The target was a Nudix hydrolase domain-containing protein from Actinomycetes.

Target sequence: MTSSQDARRTQRLGAYAVVVVDDERGVPHLLLTRVSPSGYPAGWWALPGGGVEHGESPHDAVLRELHEETGLAATTSRLVDVHDVHTVAPGRDDRFEDYHGVHLLYAVTVEGAGPGRPLPAPRVVEVDGTADVAAWLPLDHVDDGERRLLPAVQHALDHLDQYR

Starting minibinder sequence: GARKRQRVRVPLSTRFSDGSILRFDVLLDIDLDEDTDDLTSSGEVEFRNSIDDVEIGYTLSLDDDPDYLRLDVRVKHKGRYYFFRAFVHK

Folding the sequences together gives this model.
Amino acid sequence: MTSSQDARRTQRLGAYAVVVVDDERGVPHLLLTRVSPSGYPAGWWALPGGGVEHGESPHDAVLRELHEETGLAATTSRLVDVHDVHTVAPGRDDRFEDYHGVHLLYAVTVEGAGPGRPLPAPRVVEVDGTADVAAWLPLDHVDDGERRLLPAVQHALDHLDQYR
Amino acid sequence: GARKRQRVRVPLSTRFSDGSILRFDVLLDIDLDEDTDDLTSSGEVEFRNSIDDVEIGYTLSLDDDPDYLRLDVRVKHKGRYYFFRAFVHK
Repeated sequence: MTSSQDARRTQRLGAYAVVVVDDERGVPHLLLTRVSPSGYPAGWWALPGGGVEHGESPHDAVLRELHEETGLAATTSRLVDVHDVHTVAPGRDDRFEDYHGVHLLYAVTVEGAGPGRPLPAPRVVEVDGTADVAAWLPLDHVDDGERRLLPAVQHALDHLDQYR
Repeated sequence: GARKRQRVRVPLSTRFSDGSILRFDVLLDIDLDEDTDDLTSSGEVEFRNSIDDVEIGYTLSLDDDPDYLRLDVRVKHKGRYYFFRAFVHK
């Protein structure tokens, strides 16, 4: 109970959509969501996505989460990369939390988007979900110091050519 | 009155995207009035290993579980953020 071998080990599998679309003027935008005030970390910006449910394929999870968080429907999806986060911190009950999050990153295209078209308007659909805003952000403004970005967003930005 | 003071060492680690592991402690001096939930704290970071280009921020707040305080930790390394949460028993 008092040794590090008694740490609470948690592994979570998540599936996330990287959606990069040029607007009608050719300006590239990235689709992001903002963590709701009741969520954690509140106000941080995330890729659309979330936990893969038991028995659910990661492909289906990314489609479901995209719709729940942005109201948009995927037309294609392709697994591109895996990003993970491993942290150890004190949890409750005098136990360490040894947390390993594994994030599957999909290149996703959405219905209504394409060359010469205006960006389809996103809208959060899920009631009481973890996202409160869905928005297209111009790539030049995603990492401009005004927003806190979850690690998977930064990872996707560093490898963005793989998602086009 | 019902003010409680404690000093707490919170050991933490995180693995960065380049595979390196940062190990550190947040040392907190905590002053909580349990009648009013008036919480103040001060603290410092003590590194257990050396990693270049690391910035650490943290915030201590009340948790939804009334037995705990929540420590939100943000680590910045080479322009990337690593976020996690720790809990401190009241």

All structures and binding outcomes described here were computed, and none was measured.

Round 1 changed the binder's Pro11 to Ile, Tyr68 to His, Tyr81 to Phe and Phe87 to Lys. On the target, Pro11 had touched Pro90 and Phe96, Tyr68 had met Arg92 and Asp93, Tyr81 had rested on Trp44, and Phe87 had lain along Pro90, Gly91 and Arg92. For predicted binding, the set was severely detrimental, and the starting design remained the incumbent. The variant could not be placed reliably on the target. Losing the proline or putting lysine near the target's Arg92 may have hurt, but neither was isolated.

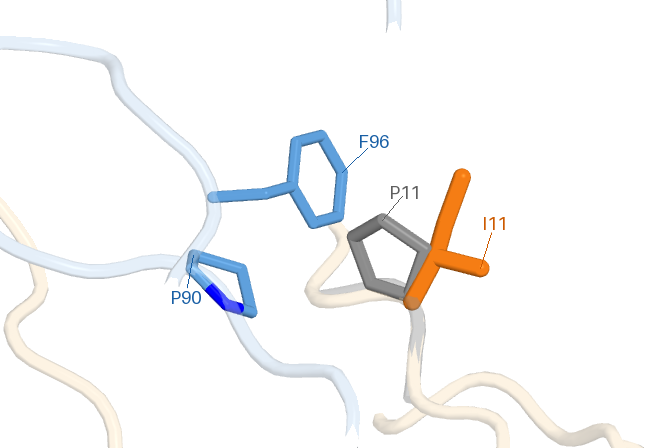
Pro11 to Ile, overlaid on the earlier pose, with the old side chain gray, the new one orange and target Pro90 and Phe96 blue. These views use one predicted model apiece and draw its polar contacts as dashes; a bond that most other predictions lack is treated as absent in the text.

Round 2 changed Phe84 to Leu in the binder's sixth strand, where the ring had leaned on target Thr87 and Ala89. The mutation was expected to improve binding, and the variant became the incumbent. Leucine kept the Thr87 contact and gave up Ala89. A smaller, more flexible hydrophobic side chain probably fitted better against this target strand.

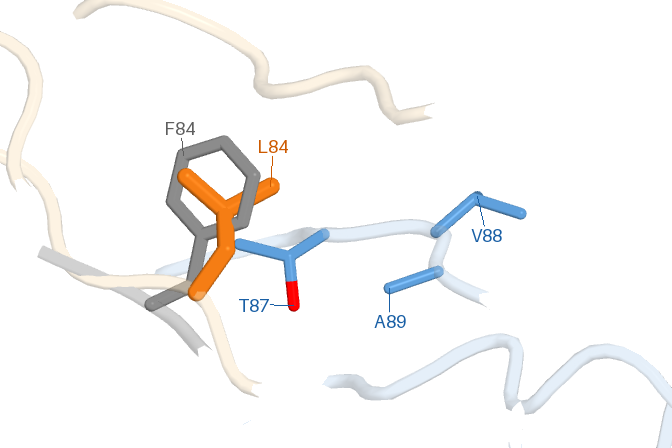
Phe84 to Leu beside target Thr87, Val88 and Ala89.

Round 3 combined Leu12 to Tyr, Asp25 to His, Tyr81 to Ile and Phe83 to Pro. Leu12 had touched target Ala89, Asp25 had no persistent partner, Tyr81 had met target Trp44, and Phe83 had sat among target Tyr40, Pro41, Trp44, Leu150 and Pro151. Given these mutations, the binder was predicted to bind better, and all four were carried forward. Tyr12 and Ile81 kept their predecessors' partners, His25 stayed unengaged, and Pro83 retained Pro41, Trp44 and Pro151. Nearby, binder Arg80 reached target Gln154, binder Tyr82 met Pro151, and the Leu84 backbone hydrogen-bonded to target Tyr40, from which binder Asp72 withdrew. The compact proline may have let the strand settle closer, though the credit belonged to the group.

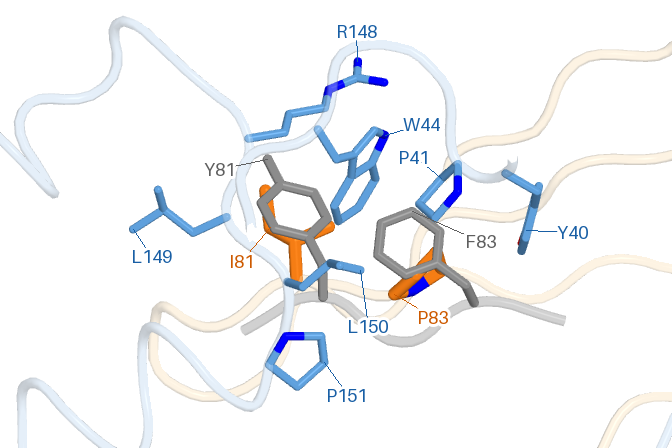
Phe83 to Pro and Tyr81 to Ile among target Tyr40, Pro41, Trp44 and Arg148 through Pro151.

Round 4 changed Asp72 to Pro in the binder's fifth strand, where the aspartate only grazed target Tyr40. As far as modelled binding went, this was highly detrimental, and it was dropped. Proline grazed Tyr40 too, so the contacts did not explain the loss. With no amide hydrogen and a constrained backbone, it probably disturbed the binder's sheet at this position.

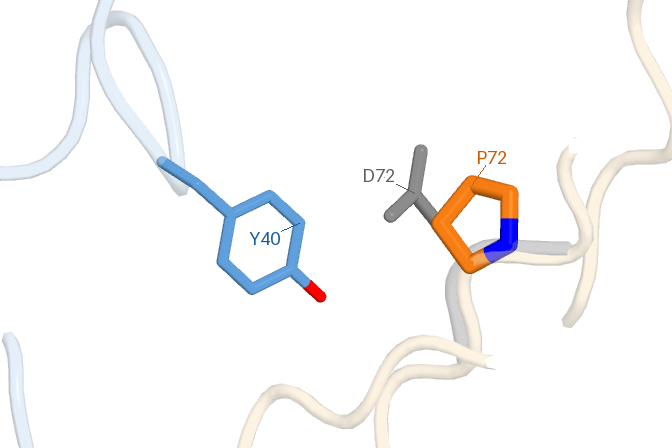
Asp72 to Pro near target Tyr40.

Round 5 changed Leu84 to Thr. The leucine had rested against target Thr87, with its backbone bonded to target Tyr40. The mutation was expected to weaken binding greatly, and the incumbent stood. The binder adopted a different pose, in which Thr84 merely brushed target Arg78. A short, polar side chain apparently could not supply the hydrophobic contact that held this strand in place.

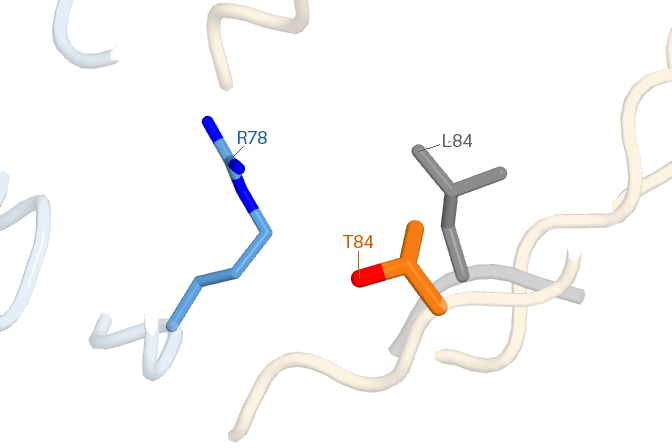
Leu84 to Thr near target Arg78, with the earlier binder overlaid on the new pose.

Round 6 paired Arg74 to Glu with Ile81 to Tyr. Both old residues had touched target Trp44, and Arg74 had also pressed against the equally positive target Arg148. With this pair, the binder was predicted to bind better, and it became the incumbent. Both new residues contacted Trp44 and Arg148, with Glu74 forming a salt bridge to the arginine and Tyr81 a hydrogen bond. Turning repulsion into attraction was a plausible cause, although the two contributions were not separated.

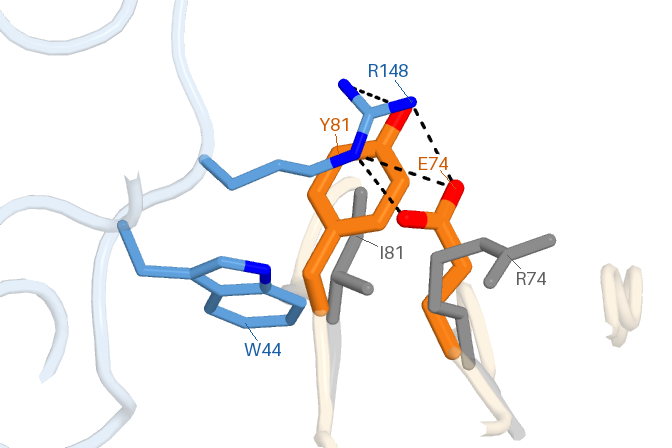
Ile81 to Tyr and Arg74 to Glu beside target Trp44 and Arg148.

Round 7 changed Tyr81 to Trp, replacing the ring that lay against target Trp44 and hydrogen-bonded to target Arg148. For computed binding, the mutation was about neutral, and tyrosine stayed. Tryptophan touched both partners without the hydrogen bond, suggesting that the bond was dispensable or that the larger ring made up for it.

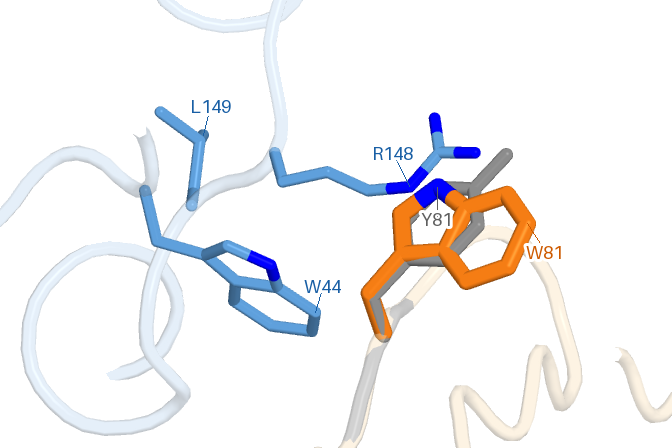
Tyr81 to Trp beside target Trp44, Arg148 and Leu149.

Round 8 brought Pro11 to Leu, Tyr68 to Gln, Tyr81 to Glu and Phe87 to Gln. On the target, Pro11 had contacted Pro90 and Phe96, Tyr81 had engaged Trp44 and Arg148, and Tyr68 and Phe87 had both lain against Arg92. The combination was expected to weaken binding sharply and was discarded. Both glutamines still reached Arg92, and Glu81 formed a salt bridge with Arg148, but the pose shifted. Leu11 took over the backbone pairing with target Val88 from binder Ser13, binder Tyr12 moved from target Ala89 to Thr87, and binder Arg15 lost its salt bridge to target Asp84. The first strand seemed to have slipped out of register, perhaps for want of its proline.

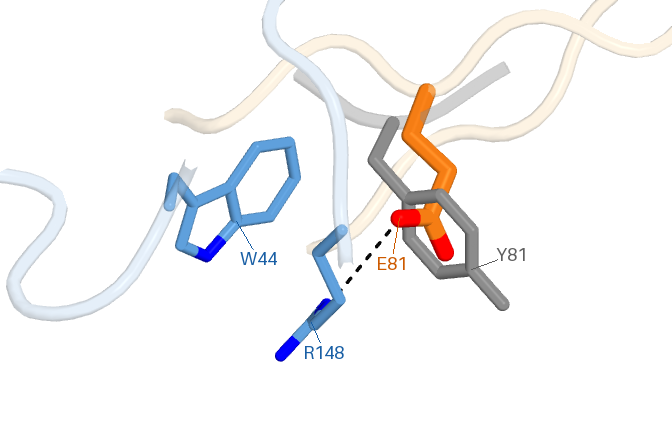
Tyr81 to Glu beside target Trp44 and Arg148.

Round 9 changed only Tyr68 to His. The tyrosine had lain against target Arg92 and hydrogen-bonded to the backbone of target Asp93. Given histidine, the binder was predicted to bind much as before, and the incumbent stayed. His68 still leaned on Arg92 and bonded to that residue's backbone instead, so the smaller polar ring probably did a similar job.

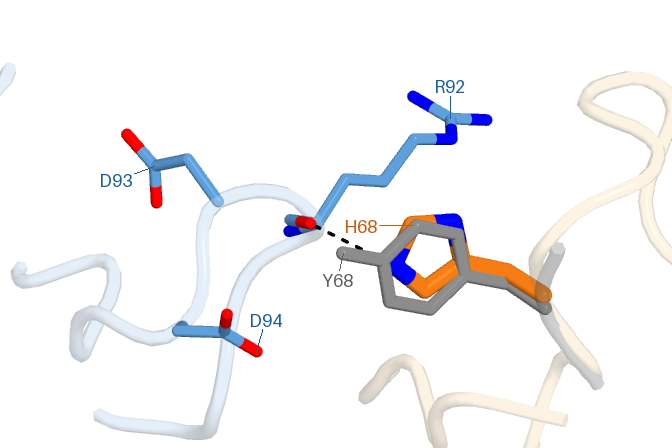
Tyr68 to His near target Arg92, Asp93 and Asp94.

Round 10 changed Ser13 to Ala in the binder's first strand, where serine touched target Val88 and paired with its backbone. In terms of predicted binding, this was essentially neutral, and it was not kept. Alanine preserved only the backbone hydrogen bond, which was presumably the part that mattered.

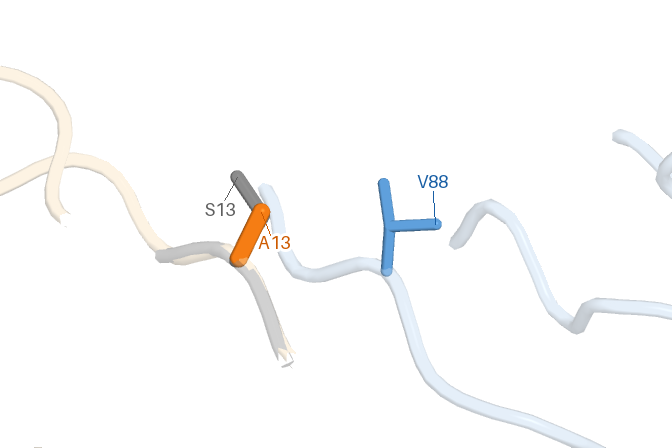
Ser13 to Ala opposite target Val88.

Round 11 combined Tyr68 to Gln, Asp72 to Thr, Arg85 to Ala and Phe87 to Val. Both aromatic rings had contacted target Arg92, while Arg85 had rested on target Tyr40 and Asp72 had skimmed it. These mutations were expected to weaken binding, and the incumbent held. Little changed around Tyr40, but Gln68 scarcely reached Arg92, Val87 lost it, and its salt bridge with binder Asp63 disappeared. Stripping that arginine of its partners was the likeliest cause.

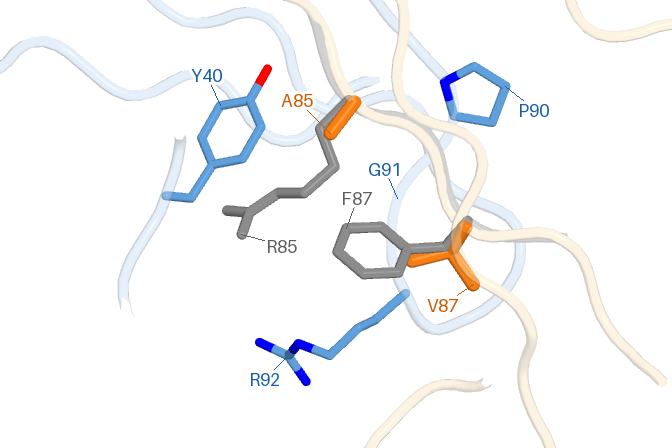
Phe87 to Val and Arg85 to Ala with target Tyr40, Pro90, Gly91 and Arg92.

Round 12 changed Tyr81 to Glu alone, at the position facing target Trp44 and Arg148. With this mutation, the binder was predicted to bind about as well, and tyrosine was retained. Glutamate kept both contacts and formed a salt bridge with Arg148, while binder Arg15 and Arg80 picked up target His86 and His155, respectively. These gains may have offset the lost ring, and the result suggested that Glu81 alone had not caused the loss in round 8.

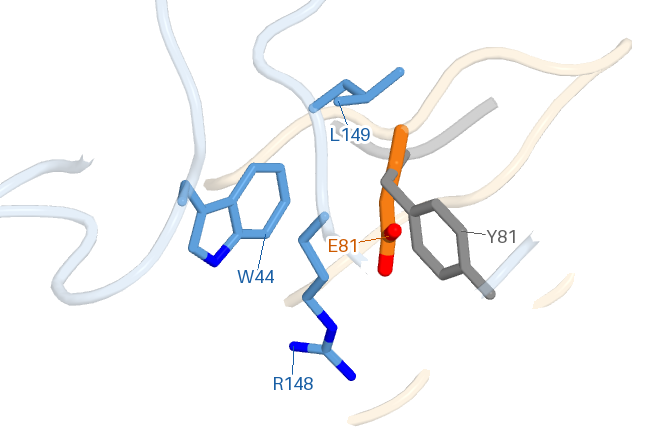
Tyr81 to Glu with target Trp44, Arg148 and Leu149.

Round 13 brought Tyr12 to Leu, Thr14 to Ile, Arg15 to Tyr and Tyr81 to Trp. On the target, Tyr12 had touched Ala89, Thr14 had brushed His86 and Thr87, Arg15 had paired with Asp84 and the His86 backbone, and Tyr81 had met Trp44 and Arg148. For modelled binding, the set was roughly neutral, and it was not adopted. Leu12 and Trp81 kept the same partners, Ile14 settled on Thr87, and Tyr15 lay against His86 with the backbone bond intact. The added packing may have balanced the lost Asp84 salt bridge and Arg148 hydrogen bond, or none of these mattered much.

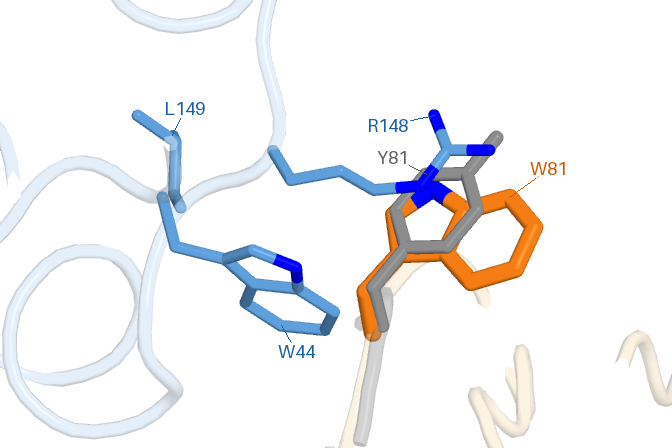
Tyr81 to Trp with target Trp44, Arg148 and Leu149.

Round 14 changed Arg15 to Ala, where arginine had formed a salt bridge with target Asp84 and a backbone bond with target His86. The mutation was expected to leave binding much as it was, and the incumbent remained. Only the backbone bond survived, implying that the salt bridge added little, as is common for ion pairs exposed to water.

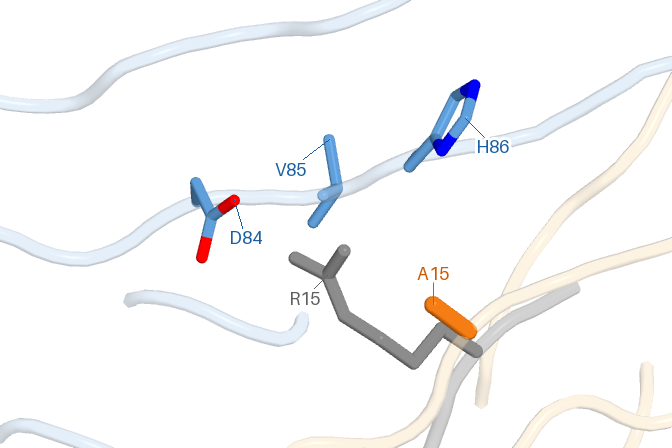
Arg15 to Ala opposite target Asp84, Val85 and His86.

Round 15 paired Arg85 to Ala with Phe87 to Ser. Arg85 had engaged target Tyr40, and Phe87 had run along target Pro90, Gly91 and Arg92. Given both, the binder was predicted to bind about the same, and neither was kept. The backbone bonds to Tyr40 and Pro90 persisted, Ser87 lost Arg92, and binder Pro83 gained Tyr40. Both positions seemed to work mainly through their backbones. Binder Tyr68 and Asp63 still held Arg92, which may explain the contrast with round 11.

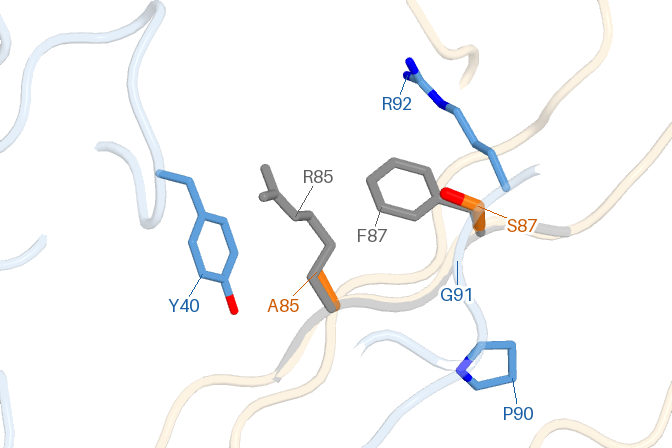
Phe87 to Ser and Arg85 to Ala with target Tyr40, Pro90, Gly91 and Arg92.

The best design was the incumbent from round 6, carrying Leu12 to Tyr, Asp25 to His, Arg74 to Glu, Phe83 to Pro and Phe84 to Leu, with Tyr81 restored. Its interface was modelled with confidence, and its predicted binding was far better than that of the start.

Final sequence: GARKRQRVRVPYSTRFSDGSILRFHVLLDIDLDEDTDDLTSSGEVEFRNSIDDVEIGYTLSLDDDPDYLRLDVEVKHKGRYYPLRAFVHK

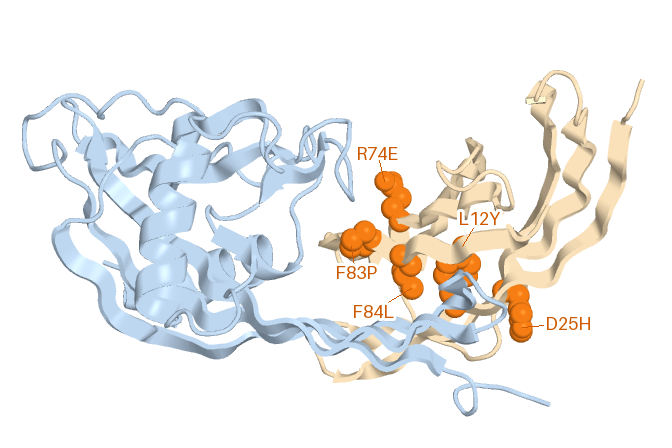
The final complex, with the target pale blue, the binder pale orange and side chains that differ from the start as orange spheres.

Overall, the predictions favored a binder that gripped the target from His86 to Pro90 through backbone hydrogen bonds at binder positions 13, 15 and 87, and held target Tyr40 through the backbone at 84 and 85. Small side chains sufficed at all of these except 84, where leucine was preferred to phenylalanine and strongly to threonine. Around target Trp44, Arg148 and Pro151, the favored combinations had an acid at binder position 74 and a compact proline at 83, while tyrosine, tryptophan and glutamate served about equally at 81. Target Arg92 appeared to need a hydrogen-bonding ring at binder position 68, supported by Asp63. The predictions argued against proline at 72 and, less directly, against a positive charge at 74, leaving target Arg92 without partners, or replacing the binder's Pro11 where it met target Pro90 and Phe96.